The target is a DUF4326 domain-containing protein. Its site is mostly loops, where arginines and a lysine lie among nonpolar side chains.

Target sequence: MSERVQLRRARGWRKPEHTIIVSRPSRWGNPYPVRVYGRNQALRLYAEHLRQHPHVCSAIREELAGRNLACWCRLDEPCHADLLLCVARGIPLDALLDKPGEDEV

The starting design, an 89-residue helical minibinder: SRMEEDSKEFLKMMEVFAEKSKEFAKMFKKFKKKFLKASDKKRVELAKELLKEFEANKKIKFDDPEYREDMKKQMEAAIDYMEEEIKNQ

Modelled complex:
């Protein structure tokens, strides 16, 4: 099953096989930087972008399905790679984001 | 091979950078021809040279001021990954 990978620059660390880098500035990067919008808002904006652009979702399913998705984010943090995995698997984005009262402070 | 996968991913990423900067696109065009013909070890050397040329070329600018640092970080990481694959050959 495809999963998230945390990119590392540690000596001896190898990027796993069948892994695509999705961090910015790759084509799969989140255009809404966390440093500008905060994590929750950056993810909400990206999820809305994906909902409005079905051809982008089609490209994700064609190119990222079955692949591990690598980003700099810690694995215990929400990341746009979670949204990419949902789209690639055909899982609704609402499963990750739209829960009233889950705002982090 | 894993090195060939890493080489292809490196080139794809550089293509994205070239789409965002005509100055980088000029540098990349010359680099790509050499890179495609090179051995694995030479590819790592060429990628390091490209990074050095990128860092030295202050005319490479983007609308997003953080993008240049993002490019540098990602190039450095990609070079590390290619080097690690060579060690495992």
């Amino acid at each position: 099953m495809s999963e998230r990978v945390q990119l590392r620059r540690a000596r001896g660390w190898r990027k796993p096989e069948h892994t695509i880098i999705v961090s910015r500035p790759s084509r799969w990067g989140n255009p809404y930087p966390v440093r500008v919008y905060g994590r929750n808002q950056a993810l909400r904006l990206y999820a809305e972008h994906l909902r409005q652009h079905p051809h982008v979702c089609s490209a994700i399913r064609e190119e990222l399905a079955g692949r591990n998705l690598a980003c700099w984010c810690r694995l215990d943090e929400p990341c746009h790679a979670d949204l990419l995995l949902c789209v690639a698997r055909g899982i609704p984005l609402d499963a990750l984001l739209d829960k009233p009262g889950e705002d982090e402070v | 091979s894993r090195m060939e996968e890493d080489s292809k991913e490196f080139l794809k990423m550089m293509e994205v950078f070239a789409e965002k900067s005509k100055e980088f696109a000029k540098m990349f065009k010359k680099f790509k021809k050499k890179f495609l013909k090179a051995s694995d070890k030479k590819r790592v050397e060429l990628a390091k040279e490209l990074l050095k040329e990128f860092e030295a070329n202050k005319k490479i600018k983007f609308d997003d001021p953080e993008y240049r640092e993002d490019m540098k970080k990602q190039m450095e990481a990609a070079i590390d990954y290619m080097e690690e694959e060579i060690k495992n050959q």

Nothing here was measured in a lab: the structures are computed, and each outcome reflects a prediction about the interface. Edits always refer to the binder, and each mutant is made from and compared with the baseline, the best design so far.

Q: What do p.Tyr67Glu and p.Glu84Tyr do in helix 4?

A: They bring a large predicted loss. Binder Tyr67 lies against target Pro25, and binder Glu84 against target Gly12 and Arg14. Losing a ring beside proline or an acid beside arginine could hurt, but the mutant cannot be placed reliably.

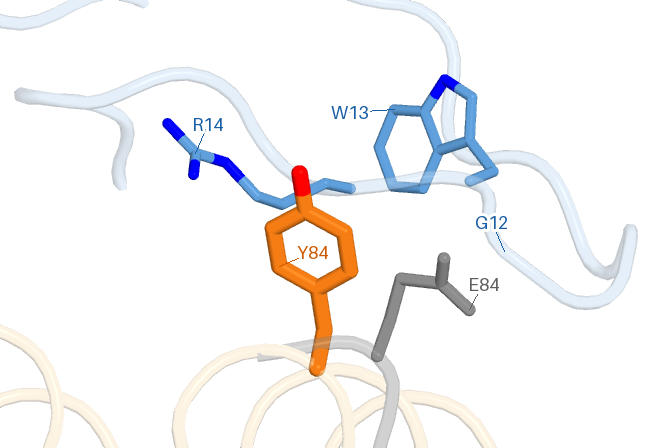
The p.Glu84Tyr edit near target Gly12, Trp13 and Arg14, with the old side chain gray, the new one orange and target residues blue. The close-ups each come from a single predicted structure, whose polar contacts are dashed; only those that persist from model to model count as bonds in the text.

Q: How does p.Tyr81Glu, in the same helix, fare?

A: Predicted binding is far weaker. The tyrosine touches target Leu7, Trp13 and Lys15 and hydrogen-bonds to the target's Arg8 backbone. Glutamate yields no dependable binding geometry, suggesting that a charge suits this partly nonpolar patch poorly.

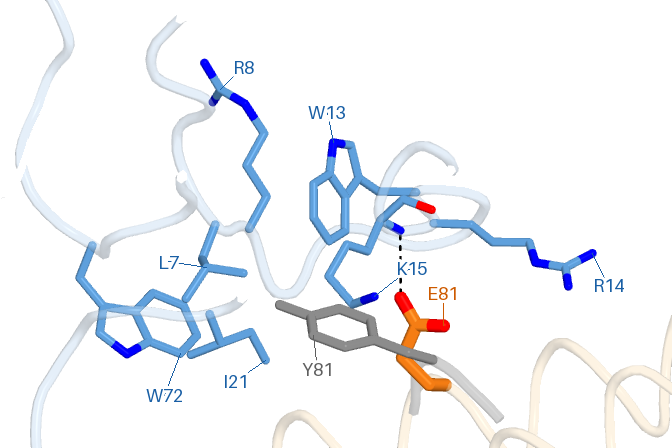
The p.Tyr81Glu edit among target Leu7, Arg8, Trp13 and Lys15.

Q: What follows from p.Glu84Asn with p.Asn88Asp?

A: Predicted binding is weaker. Binder Asn84 only grazes target Arg14 and leaves target Gyla12's position uncontacted, while binder Asp88 gains a salt bridge to that arginine. Binder Met13 also loses target Ile21. Moving the acid a turn along helix 4 apparently fails to compensate.

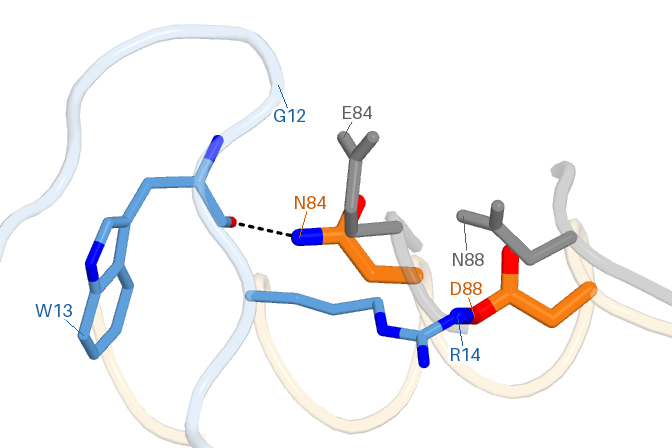
The p.Glu84Asn and p.Asn88Asp edits beside target Gly12 and Arg14.

Q: What is the effect of p.Lys73Leu in helix 4?

A: It gives a predicted gain and becomes the baseline. Both side chains rest against target Trp72, but compact, uncharged leucine may suit the indole ring better here. The gain comes although binder Phe17 and Asp70 lose touch with target Pro25.

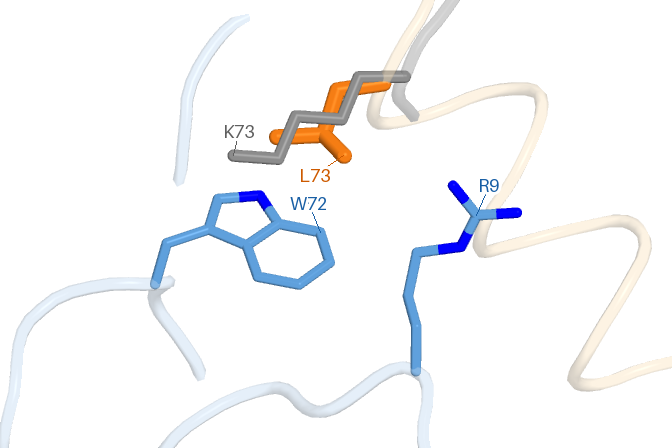
The p.Lys73Leu edit beside target Arg9 and Trp72.

Q: What about p.Glu9Trp in helix 1 with p.Ala77Lys in helix 4?

A: The mutant is predicted to bind far more weakly, and its placement is uncertain. Binder Glu9 pairs with target Lys15 and hydrogen-bonds to the target's Ile21 backbone, while binder Ala77 touches target Arg9 and Trp72. Removing the acid or adding a positive charge near arginine could each be responsible.

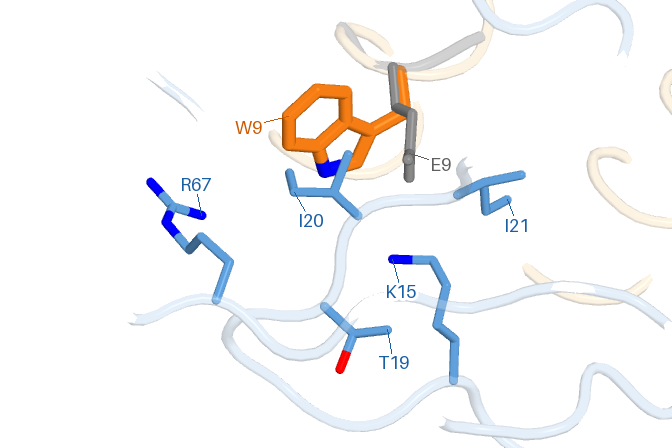
The p.Glu9Trp edit, overlaid on the earlier design's pose, near target Lys15 and Ile21.

Q: How do p.Asp64Gln, in a loop, and p.Leu73Trp compare with the baseline?

A: The predicted loss is large. The edits remove the acid paired with target Arg24 and enlarge the side chain facing target Trp72. Crowding is plausible, but there is no trustworthy modelled complex to confirm it.

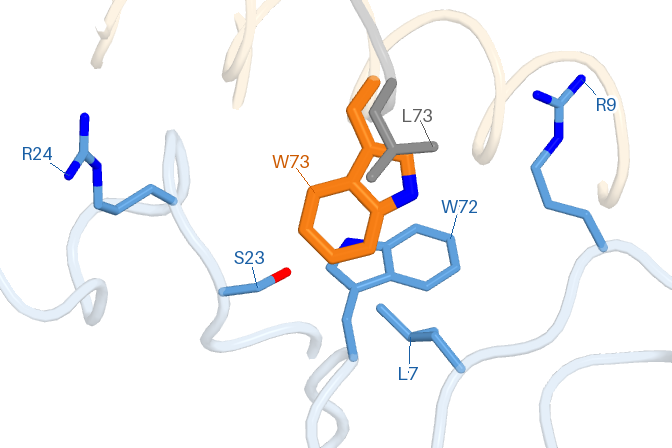
The p.Leu73Trp edit, overlaid on the earlier design's pose, near target Arg9 and Trp72.

Q: What does p.Gln74Trp do in helix 4?

A: Predicted binding is about the same, so the baseline stays. Glutamine's hydrogen bonds give way to a ring lying against target Ile21 and Pro25. Binder Glu5 gains target His18, while binder Glu9, Met13 and Met71 lose packing. These changes seem to cancel.

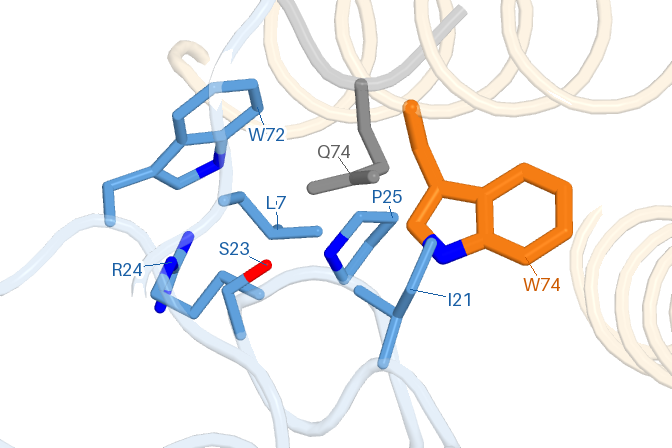
The p.Gln74Trp edit among target Ile21, Ser23, Pro25 and Trp72.

Q: What happens with p.Glu66Tyr and p.Met71Tyr, early in helix 4?

A: The prediction hardly moves, and neither is kept. Binder position 66 trades a salt bridge with target Arg35 for packing against target Arg24. Binder Tyr71 meets target Pro25 as methionine does, so the added rings appear to rearrange contacts without net benefit.

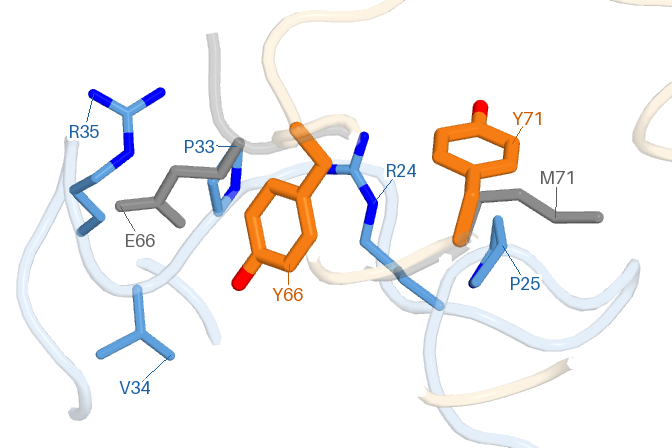
The p.Glu66Tyr and p.Met71Tyr edits near target Arg24, Pro25 and Arg35.

Q: How does p.Leu73Asp fare?

A: Predicted binding is much weaker. Leucine covers target Trp72, whereas aspartate holds no lasting contact with the target. A short, charged side chain probably cannot supply the nonpolar surface this ring favors.

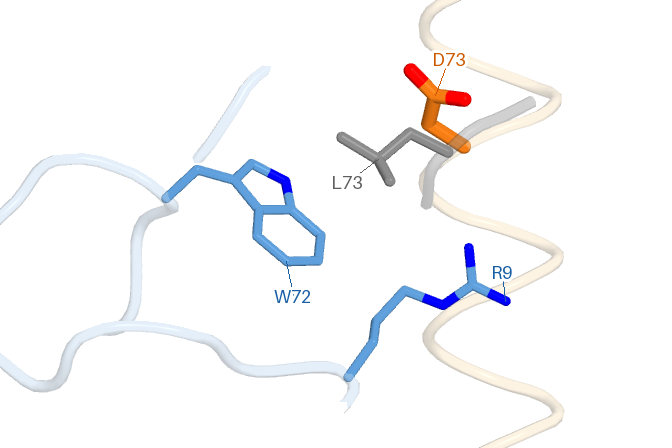
The p.Leu73Asp edit beside target Arg9 and Trp72.

Q: What comes of p.Asp70Tyr with p.Asp80Thr in helix 4?

A: A large predicted loss results. Binder Asp70 forms a salt bridge with target Arg24, and binder Asp80 with target Arg9. Neutral replacements cannot pair those charges, which may explain why the mutant has no convincing docked arrangement, though neither edit is isolated.

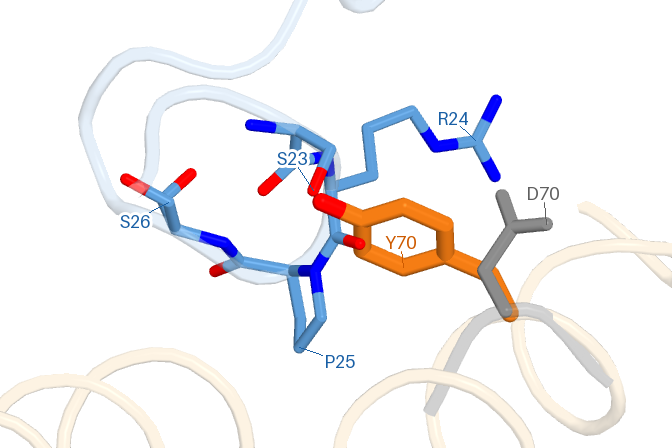
The p.Asp70Tyr edit, overlaid on the earlier design's pose, near target Arg24 and Pro25.

Q: And p.Glu76Lys with p.Asn88Glu, along the same helix?

A: This mutant is predicted to bind much more weakly. Binder Glu76 pairs with target Arg9, and binder Asn88 touches target Arg14. Repulsion between the new lysine and target Arg9 is a reasonable suspect, but the mutant's contacts cannot be read with confidence.

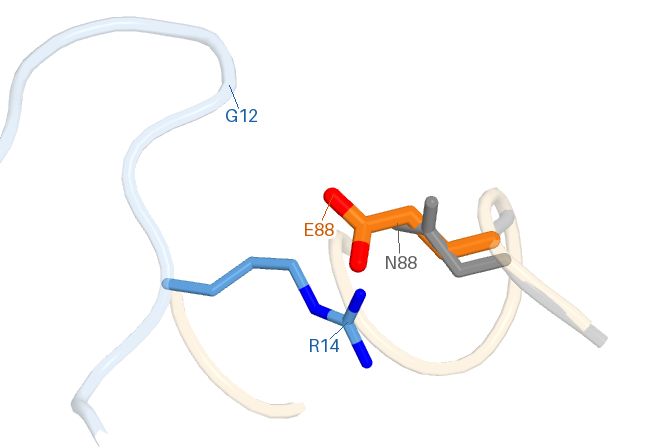
The p.Asn88Glu edit, overlaid on the earlier design's pose, near target Gly12 and Arg14.

Q: What does p.Met13Asn do in helix 1?

A: Predicted binding is stronger, and the edit joins the baseline. Methionine touches target Ile21 and Ser26; asparagine keeps only the serine. Binder Val16 now reaches target Pro25, and binder Gln74 hydrogen-bonds to the backbone of target Ser23 and Arg24. The smaller, polar residue may let its neighbors settle against this loop.

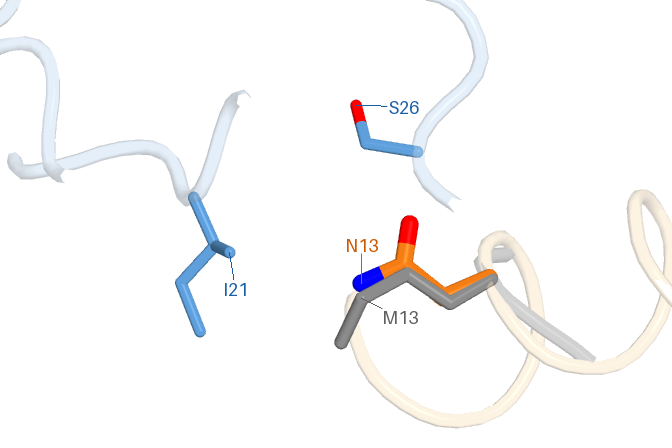
The p.Met13Asn edit beside target Ile21 and Ser26.

Q: How do p.Ala77Phe and p.Tyr81Gln fare together?

A: The mutant is predicted to bind more tightly and becomes the baseline. Where alanine touches target Arg9 and Trp72, phenylalanine spans target Leu7, Trp13, Ile21 and Trp72, taking over much of the tyrosine's packing. Binder Gln81 hydrogen-bonds to target Arg14 and the backbone of target Trp13 and Lys15. The pair seems to divide the nonpolar and polar work between them.

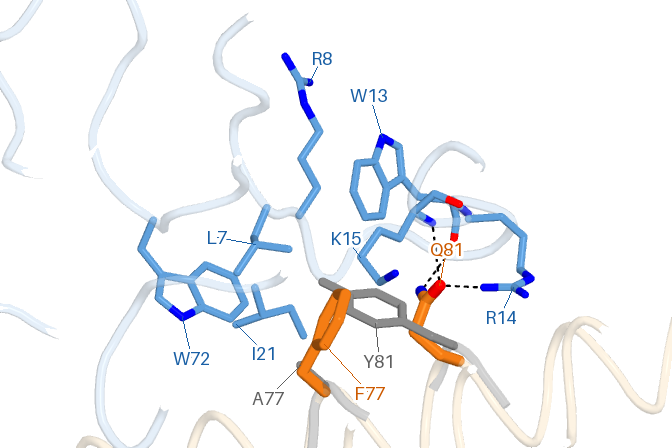
The p.Ala77Phe and p.Tyr81Gln edits among target Leu7, Trp13, Arg14, Lys15, Ile21 and Trp72.

Q: What follows from p.Phe77Ala with p.Gln81Met?

A: There is a predicted loss. Alanine retains only target Trp72 from the nonpolar cluster. Methionine lies along target Trp13, Arg14 and Lys15 without glutamine's hydrogen bonds. Both the vacated space and the missing bonds could contribute.

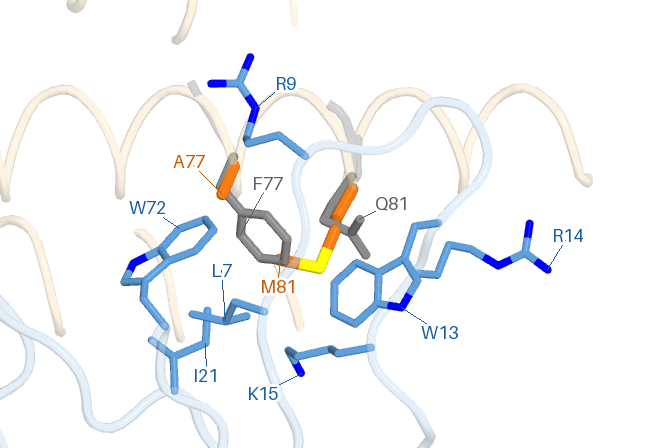
The p.Phe77Ala and p.Gln81Met edits among target Leu7, Trp13, Arg14, Lys15 and Trp72.

Q: What about p.Leu73Phe with p.Glu85Asp, both in helix 4?

A: Predicted binding is far weaker. Phenylalanine merely brushes target Arg9 and Trp72, while aspartate preserves glutamate's salt bridge to target Arg14. Binder Asp6 and Gln81 lose their bonds to target Arg14. A poorly fitting ring may matter, but the shorter acid cannot be excluded.

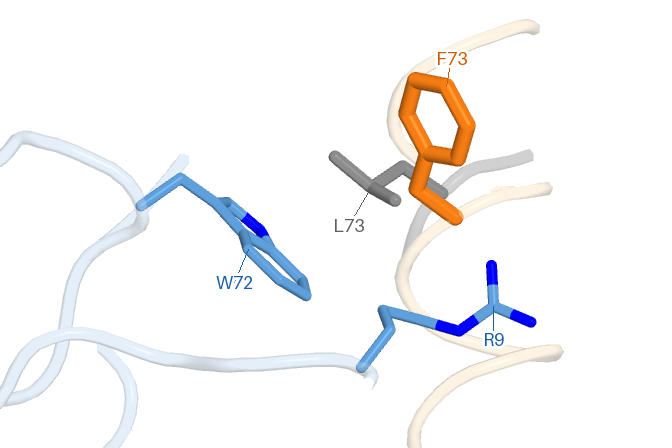
The p.Leu73Phe edit beside target Arg9 and Trp72.

Q: What is the effect of p.Phe17Ala in helix 1 with p.Met71Val in helix 4?

A: They yield a predicted gain, and both enter the baseline. Alanine keeps phenylalanine's contact with target Pro25, and valine rests against that proline, which methionine only skims. Smaller side chains may fit around it better, even though binder Asp6 and Gln81 lose bonds to target Arg14.

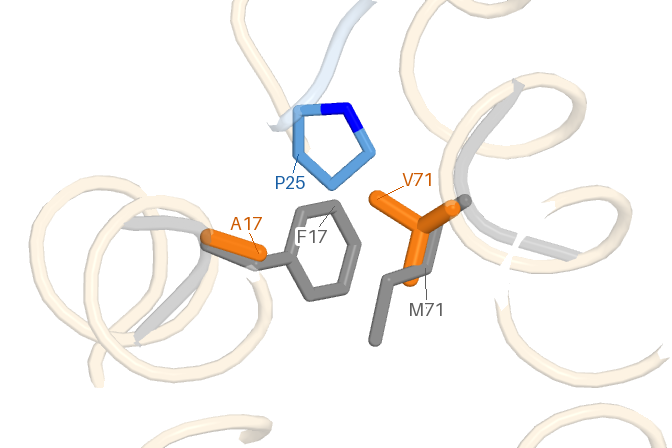
The p.Phe17Ala and p.Met71Val edits around target Pro25.

Q: How does the loop edit p.Asp64Trp fare?

A: Predicted binding is essentially unchanged, and the baseline stands. The salt bridge to target Arg24 gives way to contact with target Pro33 and Val36, so nonpolar packing may offset the lost charge pair.

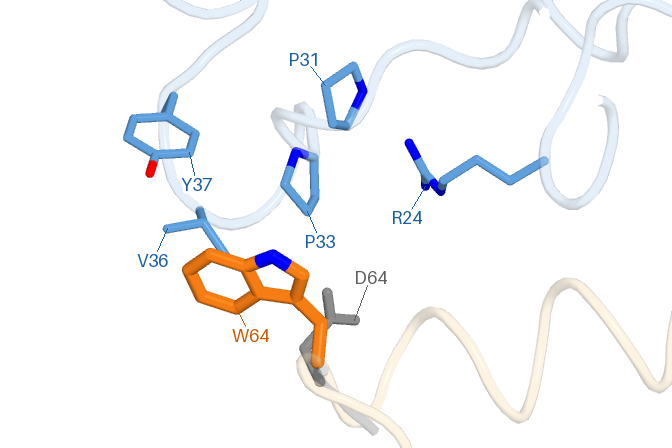
The p.Asp64Trp edit near target Arg24, Pro33 and Val36.

Q: What does p.Glu85Tyr do?

A: It brings no clear predicted gain or loss and is not kept. Tyrosine scarcely reaches target Arg14, glutamate's salt-bridge partner. That bridge seems dispensable, perhaps because binder Glu84 remains nearby.

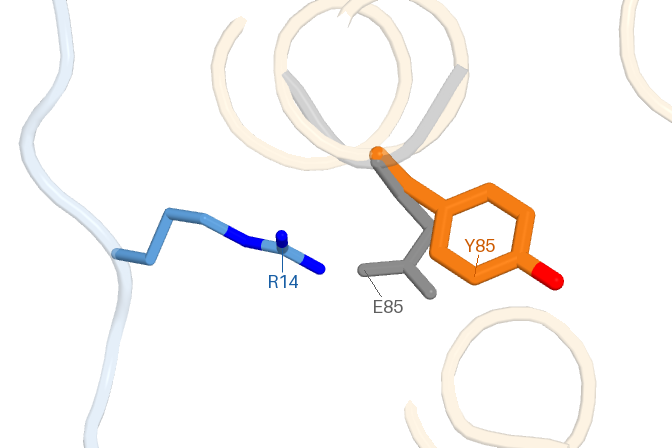
The p.Glu85Tyr edit beside target Arg14.

Q: What happens with p.Asp64Gly and p.Leu73Lys?

A: Predicted binding stays about level, leaving the baseline as it is. Glycine gives up the salt bridge to target Arg24, while lysine, like leucine, lies against target Trp72, presumably through its hydrocarbon stem. The contacts do not explain why leucine's earlier advantage is not seen here.

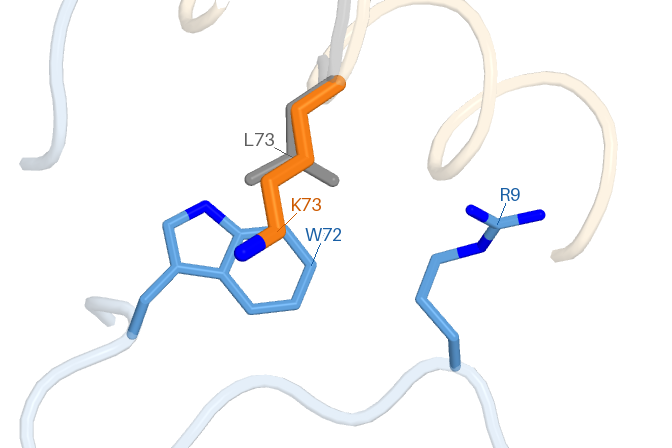
The p.Leu73Lys edit beside target Arg9 and Trp72.

The best design overall carries p.Met13Asn, p.Phe17Ala, p.Met71Val, p.Lys73Leu, p.Ala77Phe and p.Tyr81Gln. Its interface is modelled with confidence, and its predicted binding is far stronger than the starting design's.

Final sequence: SRMEEDSKEFLKNMEVAAEKSKEFAKMFKKFKKKFLKASDKKRVELAKELLKEFEANKKIKFDDPEYREDVKLQMEFAIDQMEEEIKNQ

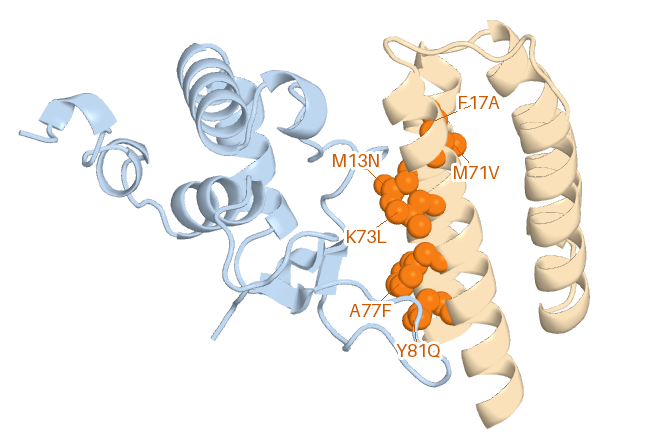
The whole final complex, with the target pale blue, the binder pale orange and side chains that differ from the start as orange spheres.

The predictions favor a nonpolar center bordered by acids. Binder Phe77 covers target Leu7, Trp13, Ile21 and Trp72, in partnership with binder Gln81, which hydrogen-bonds to the target backbone. Binder position 73 suits leucine against target Trp72, though lysine can serve. Near target Pro25 and Ser26, modest size is favored: polar Asn13 and the nonpolar pair Ala17 and Val71 on the binder.

Around this center, the predictions favor keeping binder Glu9 for target Lys15, binder Asp70 for target Arg24, binder Glu76 and Asp80 for target Arg9, and binder Glu84 for target Arg14, along with binder Tyr67 on target Pro25. That evidence comes from paired edits only. Binder positions 64, 66, 74 and 85 tolerate some substitution.

The clearest things to avoid are aspartate at binder position 73 and glutamate at 81. Aromatic rings at binder position 73 and lysine at 76 or 77 also accompany large predicted losses, though always alongside another edit.